User: Which surface of arsenate reductase does this 67-residue minibinder cover?

Target: MRKFYYLSSCDTCQKIMKTLDLPKDVELIDIKQTNIDAKTLDWLKEKVGSYEGMFSKRAMKFRSQGLHEMNLTEADYRKYMLEEYTFLKRPFVIYDEHVWIGNAKKEVESAREFFAKNK

Starting binder: GRSFAQMSPPLRRAVLRRRRLFRQVRIVDDQIDRFAGDRRAQRRLRARRNRLYEALNETFDDIDYYQ

Advisor: It covers a patch of loops and helices that includes target L7 to I16, R58 to S64, Y85 and R90. The binder's second helix makes most of the contacts, placing hydrophobic side chains around target M60 and acidic ones against target K32, R58 and R90. Every structure here, and every gain, loss or neutral effect, is computed rather than measured.

User: Does D62→N make the binder stick better?

Advisor: No, predicted binding is worse. Binder D62 hydrogen-bonds to both the backbone and side chain of target T12. Asparagine removes a like-charge pairing with target D11 but loses the backbone bond, which may matter more. D62 stays.

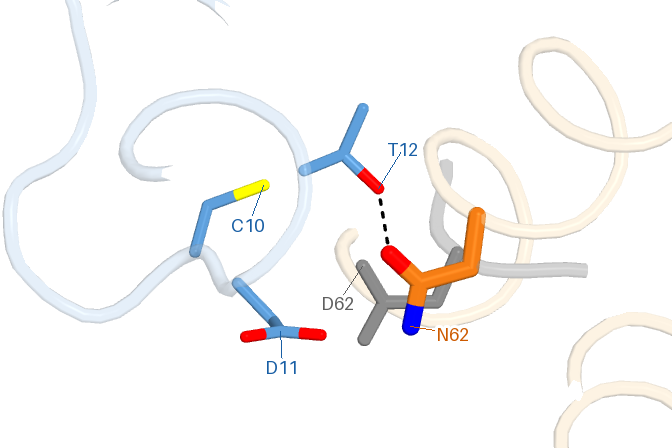
D62→N beside target D11 and T12, with the old side chain gray, the new one orange and target residues blue. These views use one predicted model apiece and draw its polar contacts as dashes; a bond that most other predictions lack is treated as absent in the text.

User: With F22→I and N57→Q, should we expect improvement?

Advisor: No, expect a decline from the start. Binder F22, on the first helix, rests against target M60, and binder N57 hydrogen-bonds to that residue's backbone. The longer glutamine may fit poorly, but this design has no reliable bound structure to show which mutation hurts.

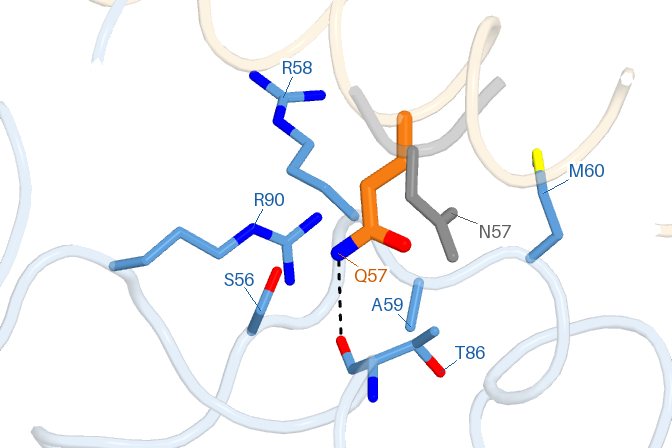
N57→Q near target A59, M60 and T86.

User: What's the verdict on E54→V with D64→E?

Advisor: Unfavourable, with far weaker predicted binding. Binder E54 forms a salt bridge with target K32 and a hydrogen bond with target Y85, while binder D64 pairs with target R58. Valine cannot make those polar contacts, and glutamate lengthens the acid's reach. The new contacts are too uncertain to describe.

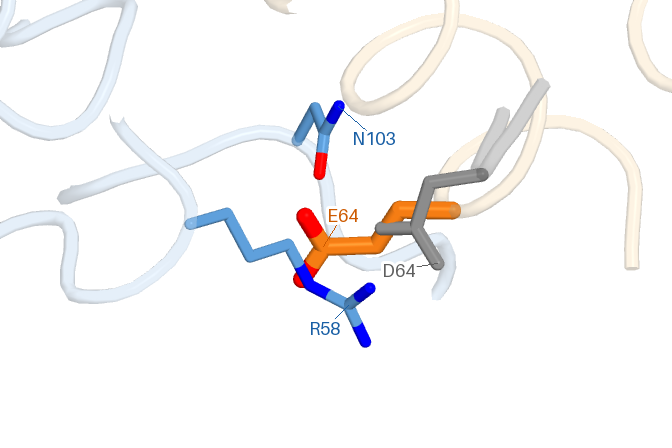
D64→E near target R58 and N103.

User: Will the target be bound less tightly after E54→Q and D61→L?

Advisor: Yes, less tightly in the prediction. Binder Q54 still leans on target Y85, and binder L61 lies against target C10 and R90. However, the salt bridges to target K32 and R90 disappear, along with the hydrogen bond to Y85. Packing apparently fails to compensate.

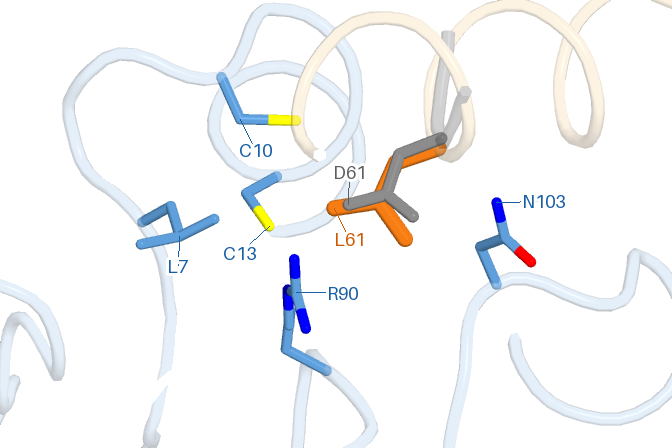
D61→L among target C10, R90 and N103.

User: I only have budget for designs that improve binding. Does E58→S qualify?

Advisor: It doesn't; predicted binding goes down. Binder E58 lies along target L7 and S9 and hydrogen-bonds to the latter. Serine may be too short to do this, though its placement is uncertain. The starting binder remains the best design so far.

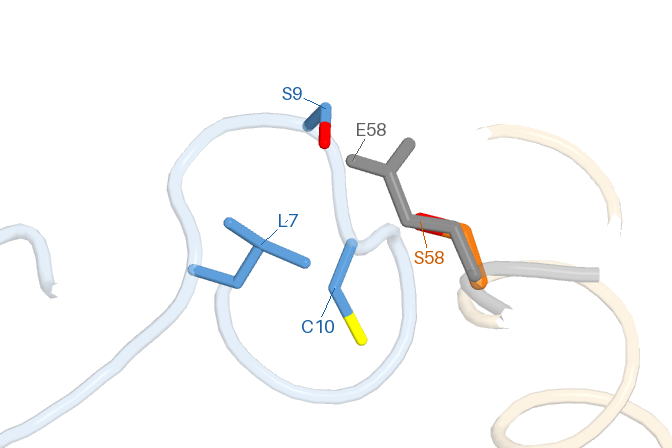
E58→S near target L7, S9 and C10.

User: Does Y65→F give a better grip on the target?

Advisor: Yes, it improves predicted binding. Binder Y65 sits against target T12 and I16. Phenylalanine keeps both contacts, adds target K15, and hydrogen-bonds through its backbone to target K105. Without the hydroxyl, the ring may better suit this partly hydrophobic patch. F65 is carried forward.

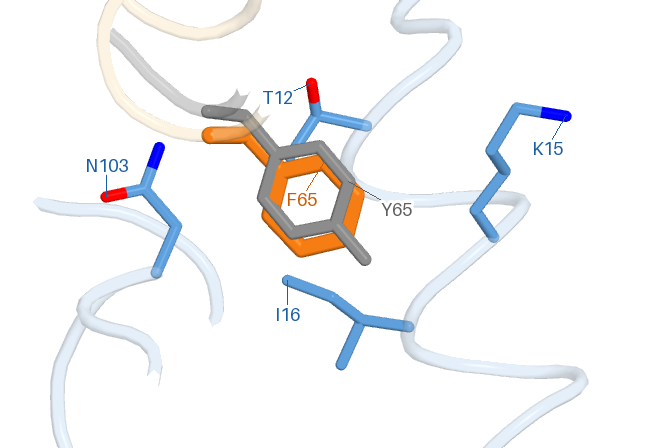
Y65→F beside target T12, K15 and I16.

User: Should we expect a gain from adding F60→W and D64→S?

Advisor: No, expect a steep decline. Binder F60 contacts target R58 and M60, and binder D64 pairs with the same arginine. A larger ring could crowd the site just as the salt bridge is removed, but no dependable bound structure confirms this.

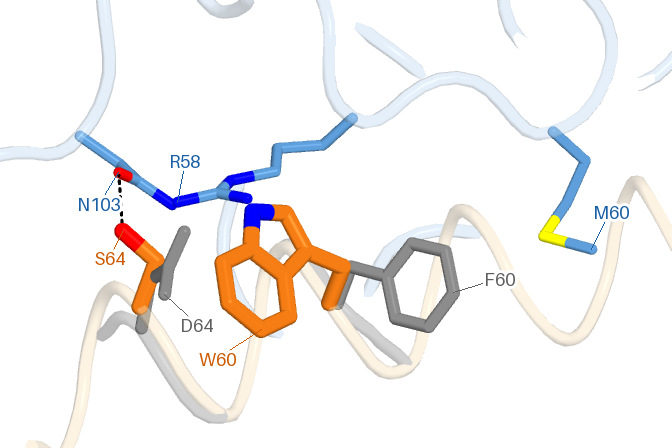
F60→W and D64→S around target R58 and M60.

User: What's the verdict on F65→V?

Advisor: Unfavourable: modelled binding is much weaker. Binder F65 spans target T12, K15 and I16, which a short, branched valine probably cannot cover. Valine also suits helices less well. Both are inferences, since this design cannot be placed with confidence.

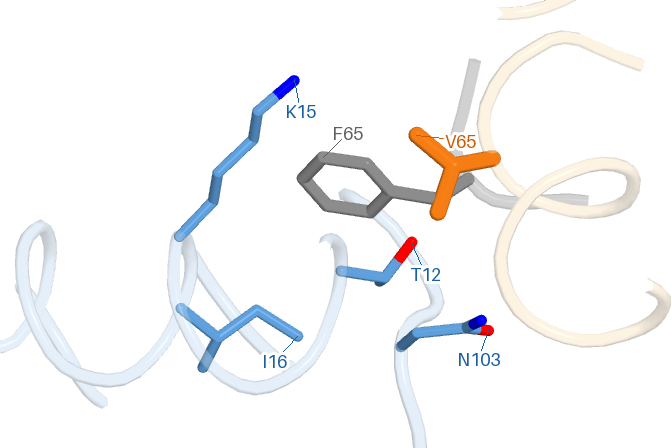
F65→V near target T12, K15 and I16.

User: Will the target be held less tightly after D61→V?

Advisor: Yes, far less tightly by prediction. Binder D61 forms a salt bridge with target R90, which valine cannot supply. The new arrangement is uncertain, but losing that charge is a plausible cause and fits the earlier design containing L61.

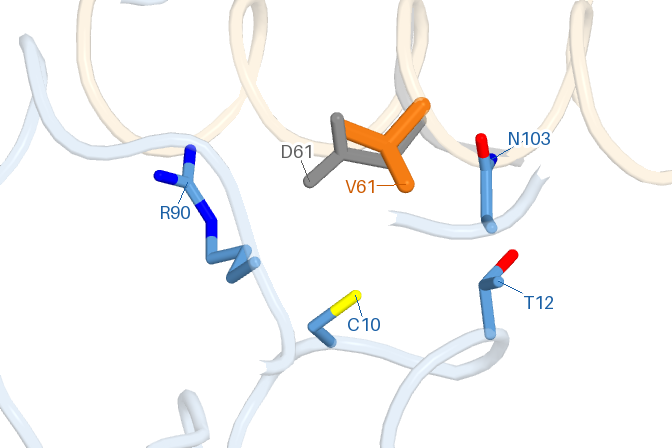
D61→V near target R90 and N103.

User: Does V25→L with Y53→F qualify for my budget?

Advisor: It qualifies; predicted binding goes up. Binder V25, on the first helix, has no stable target contact, whereas leucine just grazes target M60. Binder F53 keeps the tyrosine's contacts with target M60 and S64 and adds K61. Fuller hydrophobic cover may explain the gain, though neither mutation is isolated. Both join F65 in the best design so far.

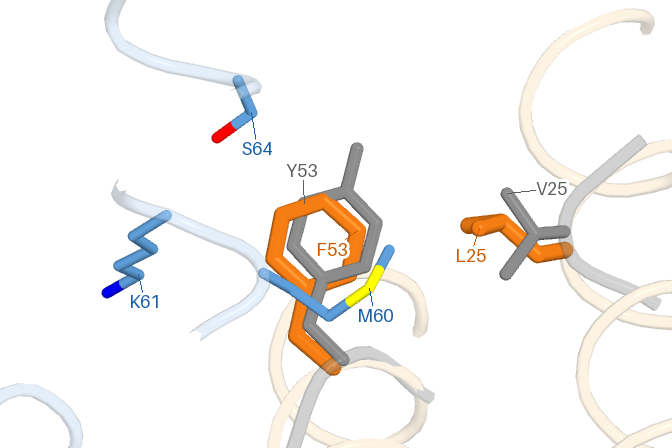
Y53→F and V25→L around target M60, K61 and S64.

User: Does N50→D make the binder stick better?

Advisor: No, it makes predicted binding far worse. Binder residue 50, on the second helix, only brushes target K61 as either asparagine or aspartate. The contacts don't explain this loss.

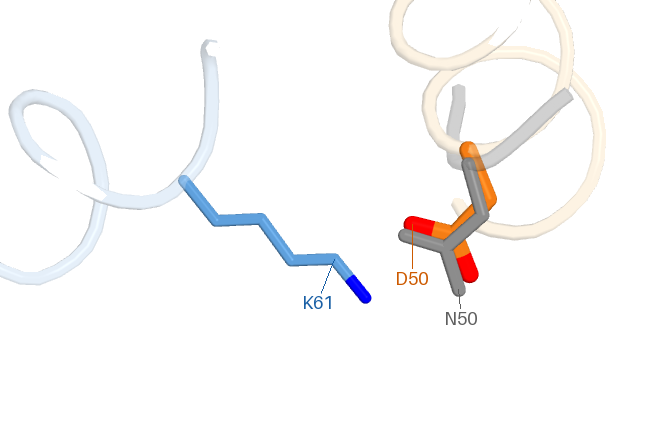
N50→D beside target K61.

User: If we introduce F53→Y and F65→Y, should the binder improve?

Advisor: No, expect a decline. Binder residue 53 still meets target M60, K61 and S64, and binder residue 65 still meets target T12 and I16. With the partners unchanged, the cause is unclear, though partly burying the hydroxyls could be costly. Both phenylalanines stay.

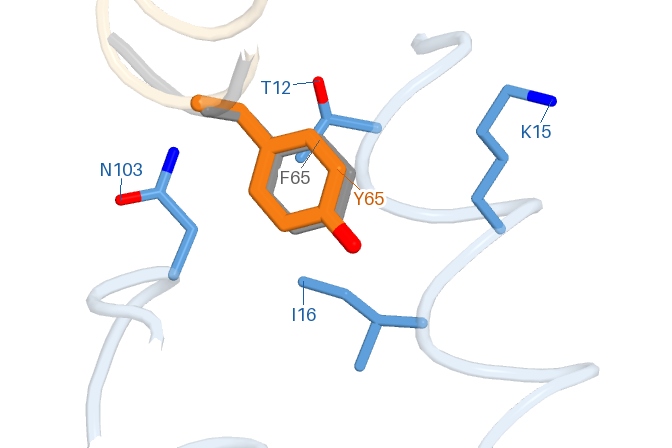
F65→Y near target T12 and I16.

User: What's the verdict on N57→W?

Advisor: Unfavourable, with a large predicted loss. Binder N57 tucks against target A59 and hydrogen-bonds to the backbone of target M60. Tryptophan is probably too bulky for such a close approach, although no trustworthy binding arrangement emerges.

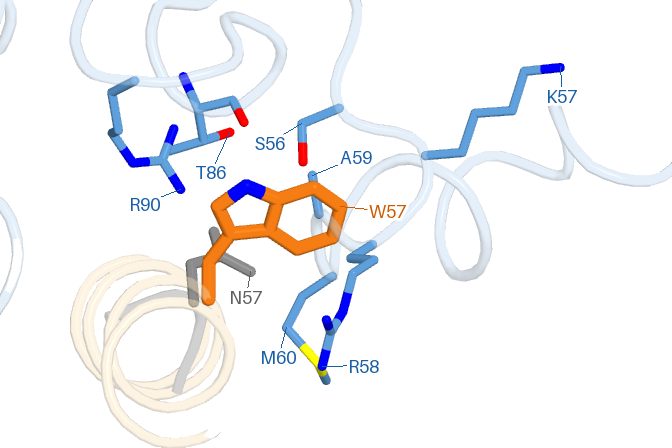
N57→W laid onto the earlier design's pose, near target A59, M60 and T86.

User: Will binding be looser after E54→Y and D64→S?

Advisor: No, it is predicted to be about equally tight. Binder Y54 gives up the salt bridge to target K32, but hydrogen-bonds to target K61 and E84 and lies against E84, Y85 and T86. Binder S64 replaces the salt bridge to target R58 with a hydrogen bond. Contacts shift elsewhere too, and gains seem to balance losses. Neither mutation is kept.

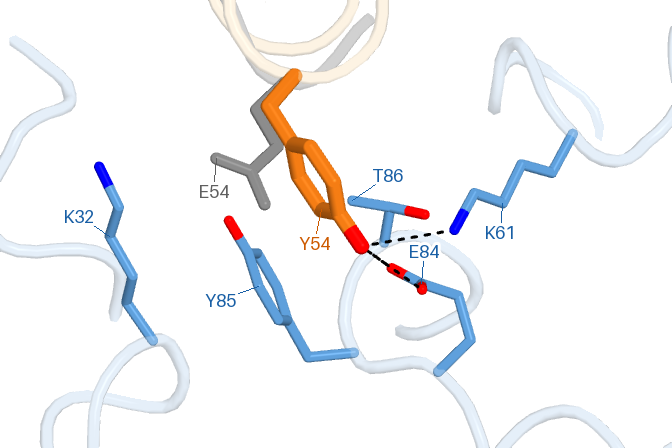
E54→Y among target K32, K61, E84 and Y85.

User: Does E58→V with D61→Q earn a place in my budget?

Advisor: It doesn't; computed binding drops sharply. Binder V58 touches target C10 but loses the glutamate's hydrogen bond to target S9. Binder Q61 hydrogen-bonds to the side chain and backbone of target R90, yet lacks the salt bridge. Either missing acid could be responsible.

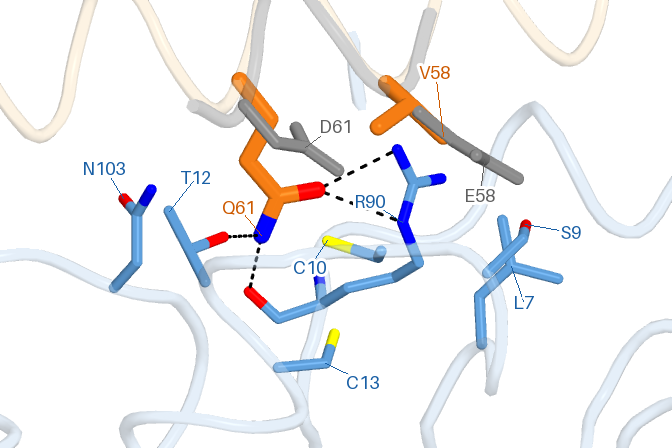
D61→Q and E58→V near target S9, C10 and R90.

User: Do L25→V and L56→R help the binder stick?

Advisor: No, predicted binding is much worse. Binder L56 rests on target M60, which binder L25 lightly touches. Shortening one and charging the other plausibly disrupts the hydrophobic surroundings of that methionine, but the resulting complex is unresolved.

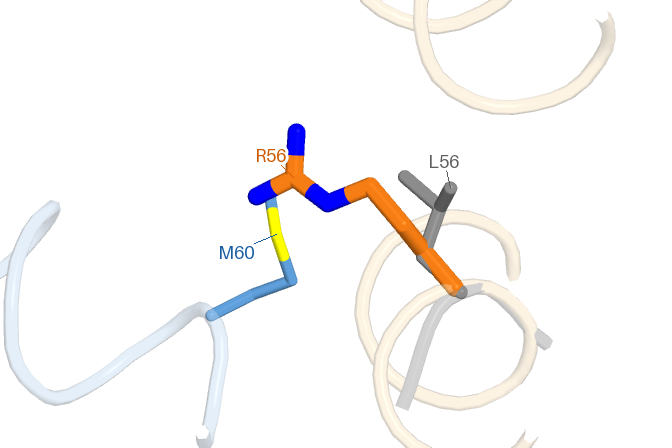
L56→R laid onto the earlier design's pose, beside target M60.

User: Should we expect improvement from D62→K and F65→T?

Advisor: No, expect a large decline. Lysine might complement target D11, but it cannot accept hydrogen bonds from target T12 as binder D62 can. Threonine removes the ring covering target T12 and I16. Both may hurt, though the new contacts cannot be assigned reliably.

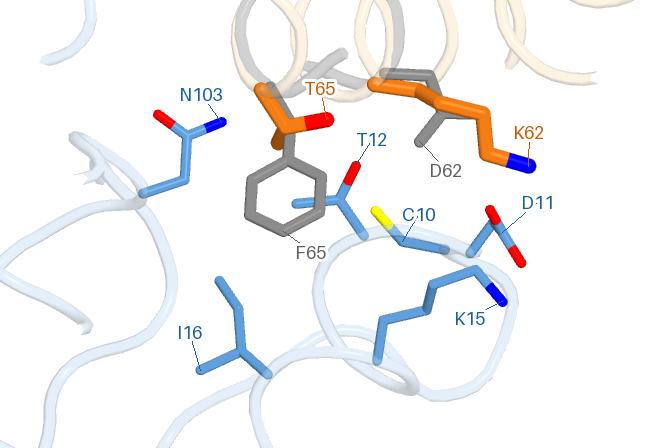
F65→T and D62→K laid onto the earlier design's pose, near target D11, T12 and I16.

User: What's the verdict on E54→W with D61→Q?

Advisor: Unfavourable, with far weaker modelled binding and no convincing bound structure. The acids that pair with target K32 and R90 are both gone. Since another design tolerates tyrosine at binder position 54, suspicion falls on losing D61, but tryptophan's bulk could also contribute.

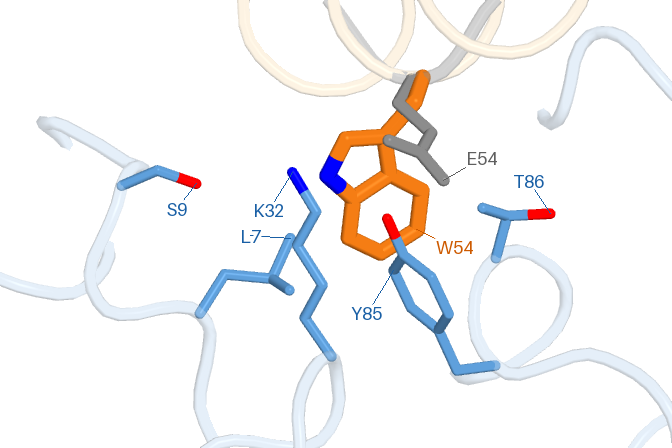
E54→W laid onto the earlier design's pose, near target K32 and Y85.

User: Will the target be bound less tightly after N57→D and Y66→F?

Advisor: No, far more tightly, according to the prediction. Binder D57 keeps the contact with target A59 and the hydrogen bond to target M60's backbone, and now also packs against M60. Binder F66 trades a hydrogen bond to target D11 for packing, still touching target K15. Elsewhere, binder E58 regains target L7, and the backbones of binder D61 and D62 bond to target T12. Aspartate may be the stronger hydrogen-bond acceptor and the helix may seat better, but the credit cannot be divided. Both mutations are kept.

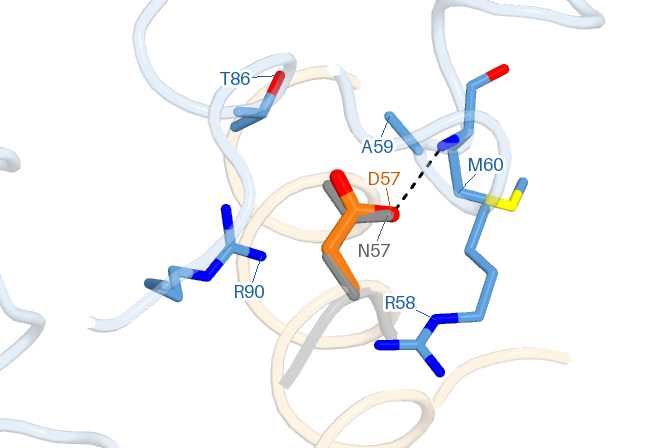
N57→D near target R58, A59 and M60.

User: Which design is best overall, and what does this target want from a binder?

Advisor: The best carries V25→L, Y53→F, N57→D, Y65→F and Y66→F, and is predicted to bind far better than the start, with a confidently modelled interface.

Final binder: GRSFAQMSPPLRRAVLRRRRLFRQLRIVDDQIDRFAGDRRAQRRLRARRNRLFEALDETFDDIDFFQ

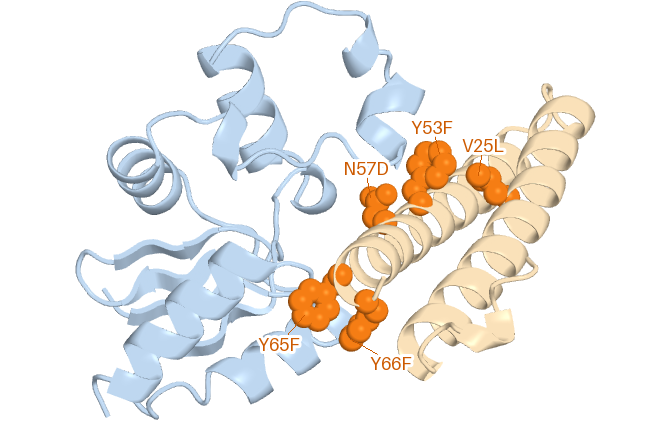
The whole final complex, with the target pale blue, the binder pale orange and side chains that differ from the start as orange spheres.

The predictions favor a helix with an acidic middle and hydrophobic side chains on two patches. Binder F53, L56 and F60 surround target M60, while binder F65 and F66 cover target D11, T12, K15 and I16. Phenylalanine beats tyrosine and valine at binder position 65; at 53 and 66, its support comes only from paired mutations.

Among the binder's acids, D57 bonds to the backbone of target M60, E58 to target S9 and D62 to target T12, while D61 pairs with target R90. Every design that replaces D61 is predicted to bind worse. Binder E54 and D64, against target Y85 and R58, look more negotiable, though only the tyrosine and serine combination holds level.

The predictions argue against removing the acids at binder positions 58, 61 and 62, shrinking 65, or placing tryptophan at 57 or aspartate at 50. Tryptophan at 60 and arginine at 56 also look risky, although each appears only alongside another mutation.